# Side-chain changes in a minibinder against a Fic family protein

The binder covers a largely nonpolar surface formed by helices and adjoining loops of its target, a Fic family protein from Pseudomonadota, with acidic side chains at one edge. It is a 92-residue minibinder that meets this surface through helices 1 and 3. All structures and effects described here come from a structural model and are plausible but untested predictions.

Target sequence: MYPPSYPPSYPQAIKLLTSLNNYDNQVITRQEWMDLLGLKDSRNFRKVYLNPALTAGLIEMTIPDKPNSPNQQYRLTTLGKAVVK

Starting binder sequence: SSKEREAILYVANGNADYINGEGKLESVKEIAEKIEKNLGISKSRAYEILEIVYEGYKELYEKNRNRFTKEQREKLEEIIKFLEELKKYLSQ

The two are predicted to dock like this:
């Protein structure tokens, strides 16, 4: 069975991916990303923006073996790039 | 286009549980019909969107193959079979 609806955060997903697509570097840390978007609540950012994008395969970790690494960064996947092109 | 971005996100979010090992992969025809009905995108275009999404999944899985559990390797095989079936509809 196909899931019944888009997530309520569709505009937020586009905003997230677009901001990374326009970023000078191909990779960004969580804090840099929050700063870029003007967001201060780290738990909410992970829940509403970061984790859904990871789960949907739109972004990926640069250090997947250490998900909680303080040096963790994120980049767009090929699928994520297709969304914002 | 805006509709294409919406459709990609629709499929990607709809398959999130499947990607994490919790959901069930629907057939190519079943997913294409839902895209057409719910988003107003032709079946021909829906098949093209499915190719974009599932080729992206295949790439992501292959990139991480050395870290895979048995379940994740089985999901890669299912994605490959899905893409093989999809080719039939893309050639029409």

Each mutant is compared with the parent sequence, the best design so far, and its changes are carried forward only where stated. Residues belong to the binder unless assigned to the target.

## 1. G14→F, I31→V, E59→M

E59 in helix 3 hydrogen-bonds to target T78, while G14 (helix 1) and I31 (helix 2) make no lasting contact. The net result is much poorer predicted binding. The mutant cannot be placed reliably, so loss of the hydrogen bond cannot be separated from effects on the fold.

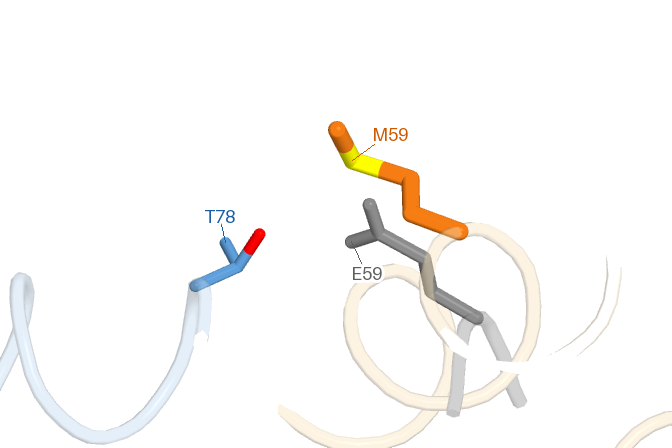
E59→M beside target T78, with the old side chain gray, the new one orange and target residues blue. Only one of the repeated predictions is pictured each time, with dashes for its possible hydrogen bonds; a bond that most other predictions lack is treated as absent in the text.

## 2. L39→R, I52→N, R67→D

In helix 3, R67 hydrogen-bonds to the backbone of target P64 and pairs with target D65, while I52 grazes target L79 and A82. L39 (helix 2) has no stable partner. These substitutions sharply reduce predicted affinity. No dependable binding mode emerges; charge reversal beside target D65 may contribute.

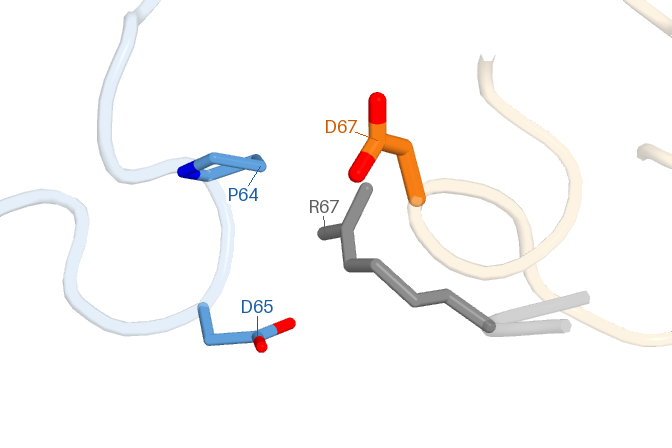
R67→D, overlaid on the parent's pose, with target P64 and D65.

## 3. L9→V, I52→W, E59→S

L9 in helix 1 rests against target Y10, I14, L58 and V83; I52 skims the target, and E59 bonds to target T78. Together, the changes weaken predicted affinity. Placement is uncertain, and valine may underfill the nonpolar patch, although its effect is not isolated.

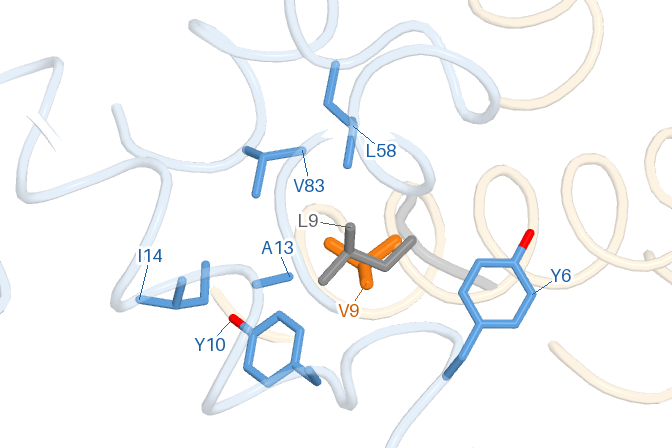
L9→V among target Y10, I14, L58 and V83.

## 4. L9→I

Only the leucine on that patch changes. Relative to the parent sequence, L9→I weakens the modelled association, and no clear pose is found. Since the two residues are isomers, shape probably matters as well as hydrophobicity.

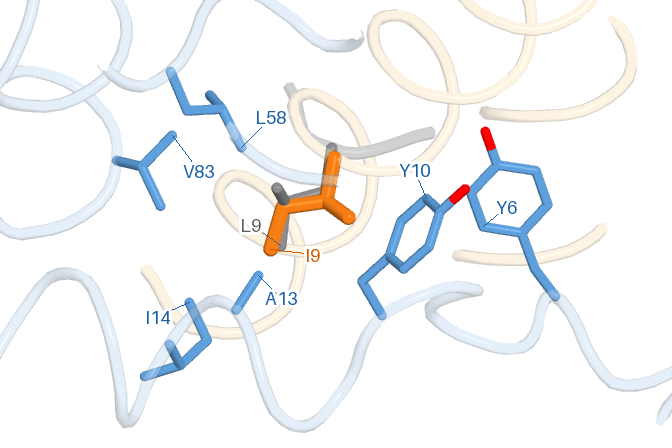
L9→I among target Y10, I14, L58 and V83.

## 5. R5→Y, A12→D, V53→M

In helix 1, R5 lies against target V83, and A12 brushes target A56 and L79. V53 (helix 3) contacts target L79. Overall, predicted binding is far poorer. The pose is unresolved, but a carboxylate near nonpolar surface and extra bulk at position 53 are both possible causes.

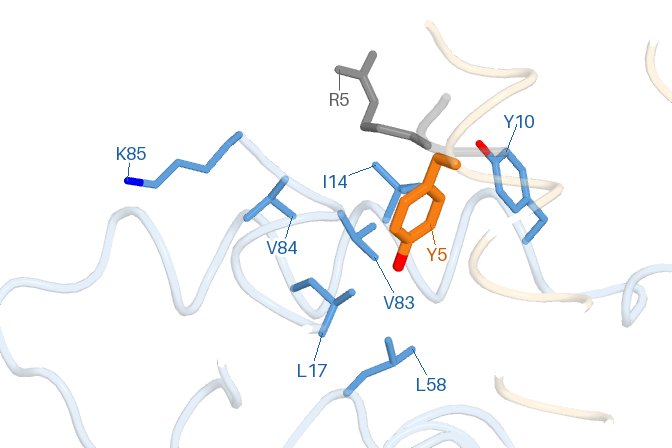
R5→Y, overlaid on the parent's pose, near target V83, V84 and K85.

## 6. N13→L, K24→P, R67→F

N13 (helix 1) touches target P7, loop residue K24 has no steady partner, and R67 engages target P64 and D65. The substitutions greatly enhance predicted affinity, and all three enter the parent sequence.

The binder shifts position. L13 covers target P7, Y10 and A13; F67 meets target N51, L54, M61 and P67; P24 stays off the interface. E6 gains a hydrogen bond to target Y6 and I19 reaches target T55, while E59 loses its hydrogen bond and approaches the like-charged target E60. Broader nonpolar burial probably explains the gain, though no single change can be credited.

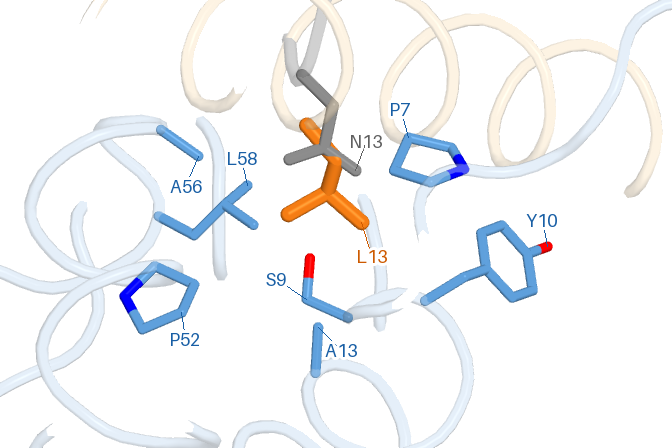
N13→L beside target P7, Y10 and A13.

## 7. I52→V, K63→E

These helix 3 residues lightly touch target L79 and P64, respectively. Changing both lowers computed affinity. V52 loses contact, and E63 sits near target E60, suggesting repulsion between carboxylates.

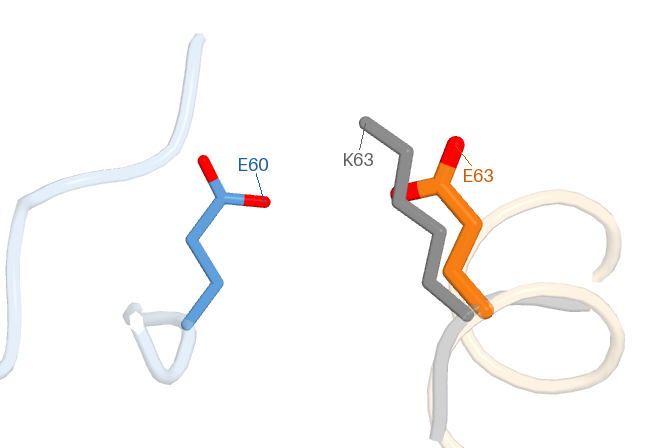
K63→E beside target E60.

## 8. R5→E, A16→G, F67→H

R5 contacts target V83, A16 (helix 1) sits on target T55 and A56, and F67 covers the patch around target L54. Against the parent sequence, the predicted association is weaker. E5 retains its contact, G16 scarcely reaches its partners, and H67 keeps only target L54 and M61. Reduced packing and glycine's low helix propensity may both contribute.

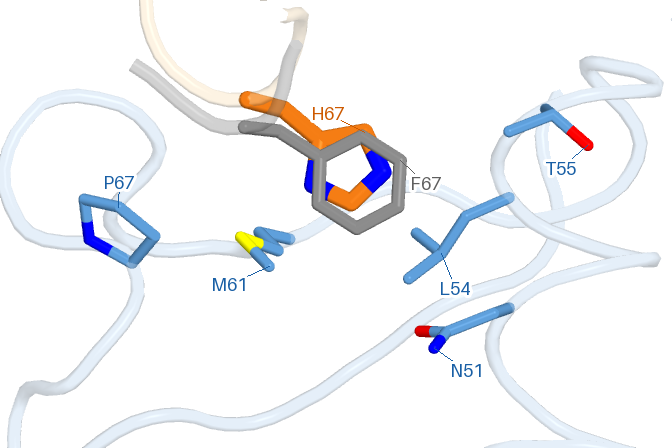
F67→H with target N51, L54, M61 and P67.

## 9. R5→L, L13→F

R5 touches target V83, and L13 spans target P7, Y10 and A13. The outcome is poorer predicted binding. L5 keeps its partner, while F13 trades target P7 for target P52, A56 and L58, and E6 loses its hydrogen bond to target Y6. The larger ring may unsettle helix 1, but R5→L could also be responsible.

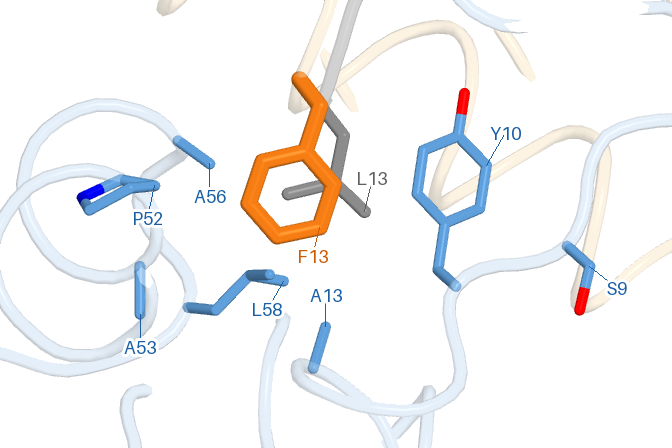
L13→F among target Y10, A13, P52, A56 and L58.

## 10. Y57→Q, K63→R

In helix 3, Y57 only grazes target T55 and A56, and K63 grazes target P64. The substitutions enhance predicted affinity, and both are retained. Q57 rests on target A56 and hydrogen-bonds to its backbone. R63 forms a salt bridge with target E60, which E59 no longer crowds. Either new polar interaction could account for the improvement.

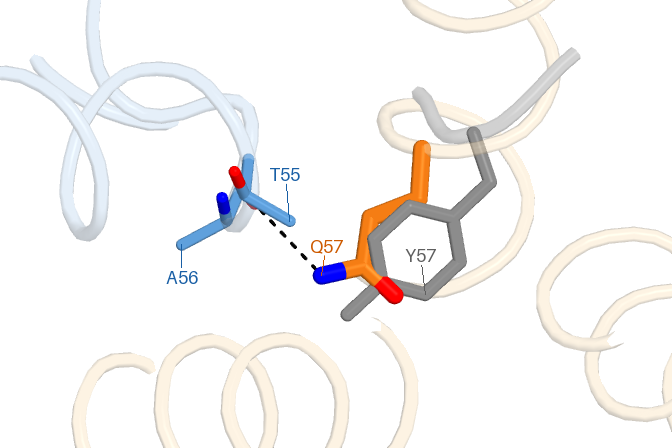
Y57→Q beside target T55 and A56.

## 11. N38→R, F68→I

N38 (helix 2) brushes the target's N-terminus, and loop residue F68 lies on target T55. This pair of changes weakens expected affinity. R38 remains peripheral and I68 has no lasting contact. Losing the ring may outweigh new contacts made by Y61 and N64.

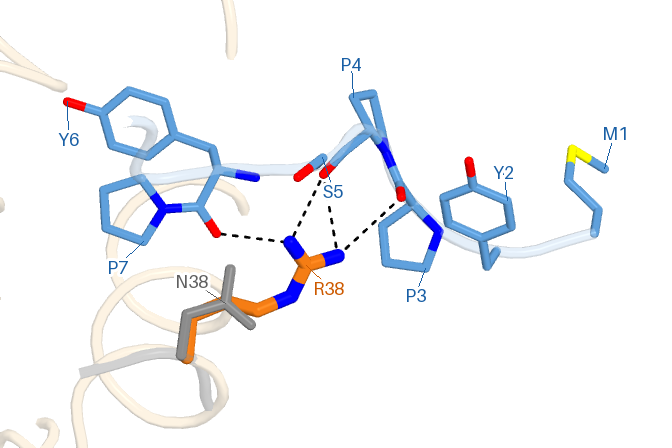
N38→R near target residues M1 through P7.

## 12. V53→F

V53 in helix 3 abuts target L79. Relative to the parent sequence, the modelled association is much weaker. F53 still touches target L79, but Q57 loses its packing against target A56. A bulky residue here probably pushes helix 3 outward, consistent with methionine in mutant 5.

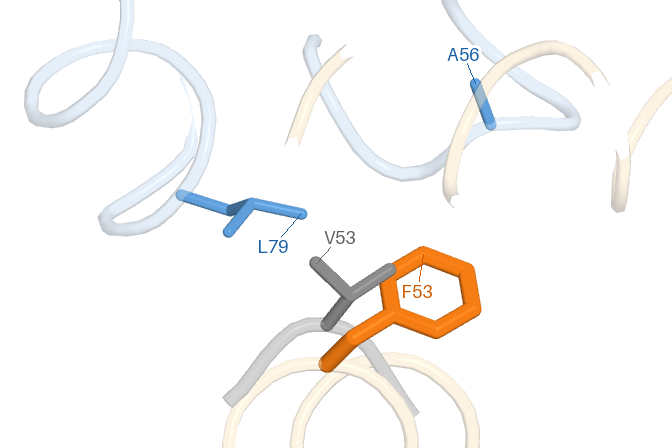
V53→F with target A56 and L79.

## 13. L60→N

L60 in helix 3 lies over target T55 and G57. The result is improved predicted binding, and N60 joins the parent sequence. It still touches target G57 and adds a hydrogen bond to the backbone of target L54, while F67 gains contact with target T55. A small amide likely suits the exposed backbone where this target helix ends.

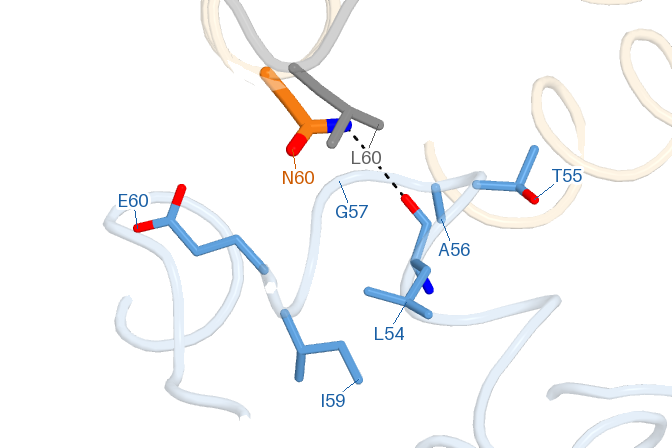
L60→N beside target L54, T55 and G57.

## 14. R5→L

R5, early in helix 1, leans on target V83. The substitution reduces predicted affinity. L5 merely skims target A82, V83 and K85, E6 packs less on target Y6, and the Q57 hydrogen bond moves from target A56 to T55. The cost may lie in this wider reseating.

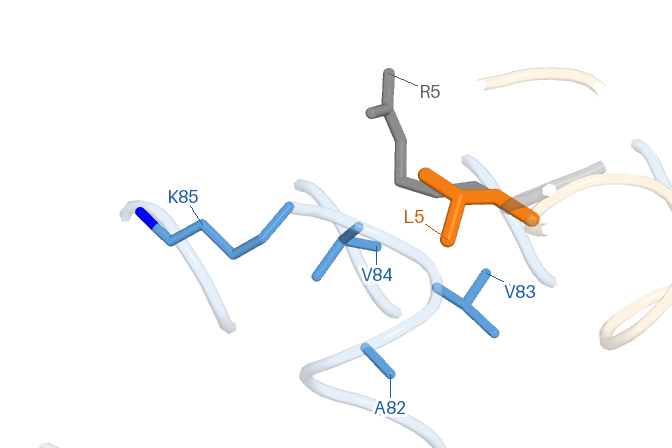
R5→L near target A82, V83 and K85.

## 15. F67→K

F67 covers target L54, T55 and M61. Lysine here weakens computed affinity. K67 retains target L54 and M61 and hydrogen-bonds to target T55, but Y10, L13 and Q57 each lose packing. This patch seems to prefer a nonpolar ring, in keeping with the histidine in mutant 8.

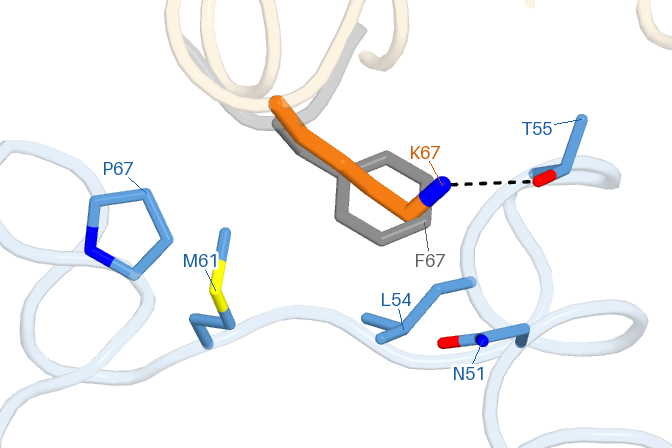
F67→K with target L54, T55 and M61.

## 16. R5→Y

R5, which contacts target V83, now becomes tyrosine on its own. Compared with the parent sequence, the predicted association weakens. Y5 spreads across target A82, V83 and K85, so local contacts do not explain the result. As in mutant 14, Q57 leaves target A56, which may matter more.

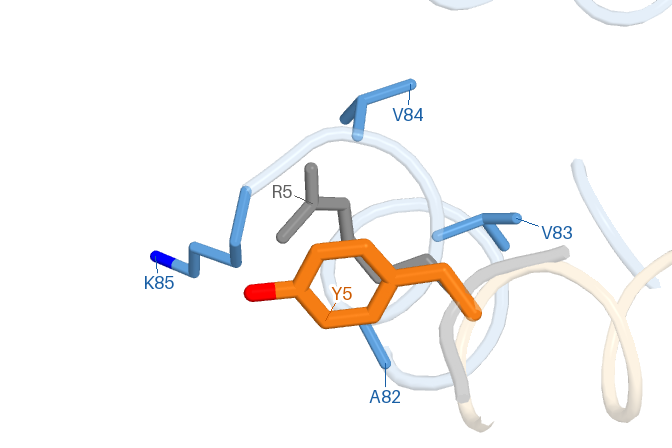
R5→Y near target A82, V83 and K85.

## 17. A16→R

A16 sits against target T55 and A56. The upshot is poorer predicted binding. R16 additionally reaches target P52, but E6 loses target Y6, and binder Y10 loses target P7. Accommodating the long side chain probably displaces helix 1.

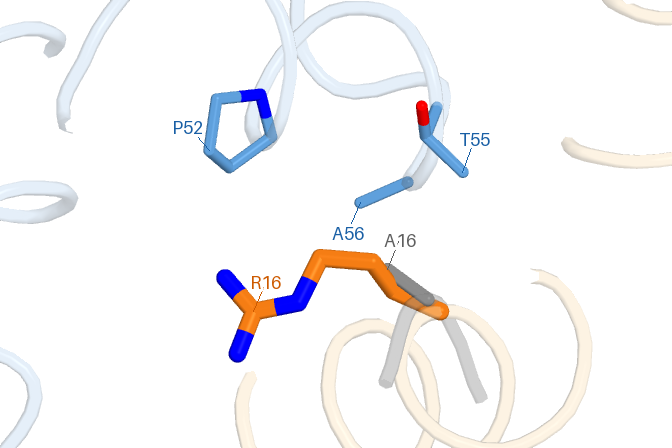
A16→R beside target P52, T55 and A56.

## 18. L9→M, L39→R

L9 contacts target Y10, I14 and V83, while L39 brushes target Y6. The substitutions reduce predicted affinity. M9 adds target A13 and L58, and R39 stays marginal, but L13 loses target L58 and Q57 packs less on target A56. Methionine may crowd its neighbors, although neither change is isolated.

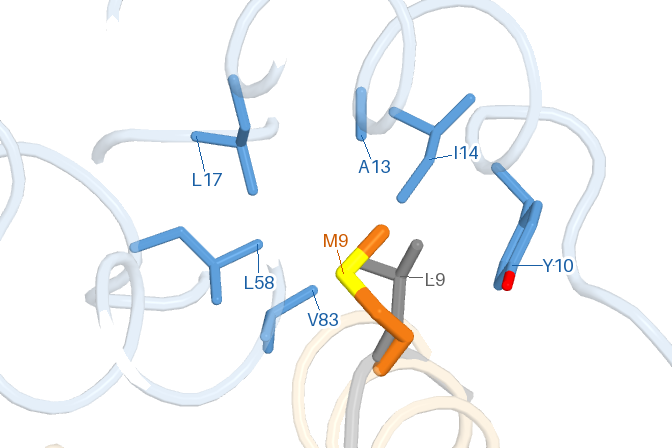
L9→M among target Y10, A13, I14, L58 and V83.

## Final design and target preferences

The best design is mutant 13, carrying N13→L, K24→P, Y57→Q, L60→N, K63→R and R67→F. Its interface is modelled with confidence, and its predicted binding is far better than that of the starting design.

Final binder sequence: SSKEREAILYVALGNADYINGEGPLESVKEIAEKIEKNLGISKSRAYEILEIVYEGQKENYERNRNFFTKEQREKLEEIIKFLEELKKYLSQ

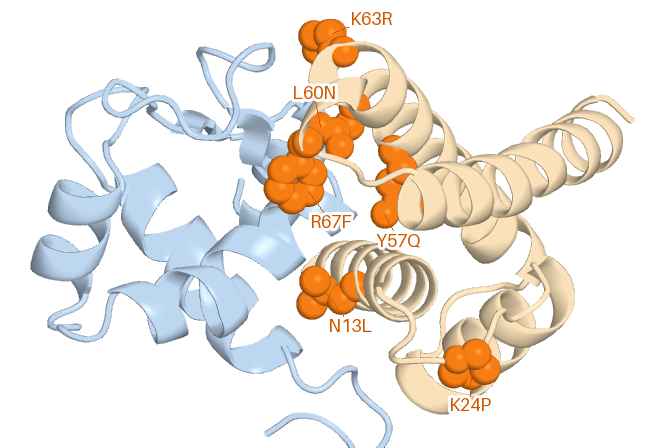
The final complex, with the target pale blue, the binder pale orange and side chains that differ from the start as orange spheres.

On helix 1, the predictions favor leucines at 9 and 13 for the nonpolar surface around target Y10, alanine at 16 against target T55 and A56, and arginine at 5 beside target V83. On helix 3, they favor a compact valine at 53 against target L79, amides at 57 and 60 for the backbone of target A56 and L54, arginine at 63 opposite target E60, and phenylalanine at 67 over target L54 and M61. Support for positions 13, 57 and 63 comes only from combined changes.

The predictions disfavor bulk at 16 and 53, β-branching at 9, leucine or tyrosine at 5, charge at 67 and, less certainly, an acidic residue near target E60. Extra contacts at one position tend not to help when they loosen the fit elsewhere.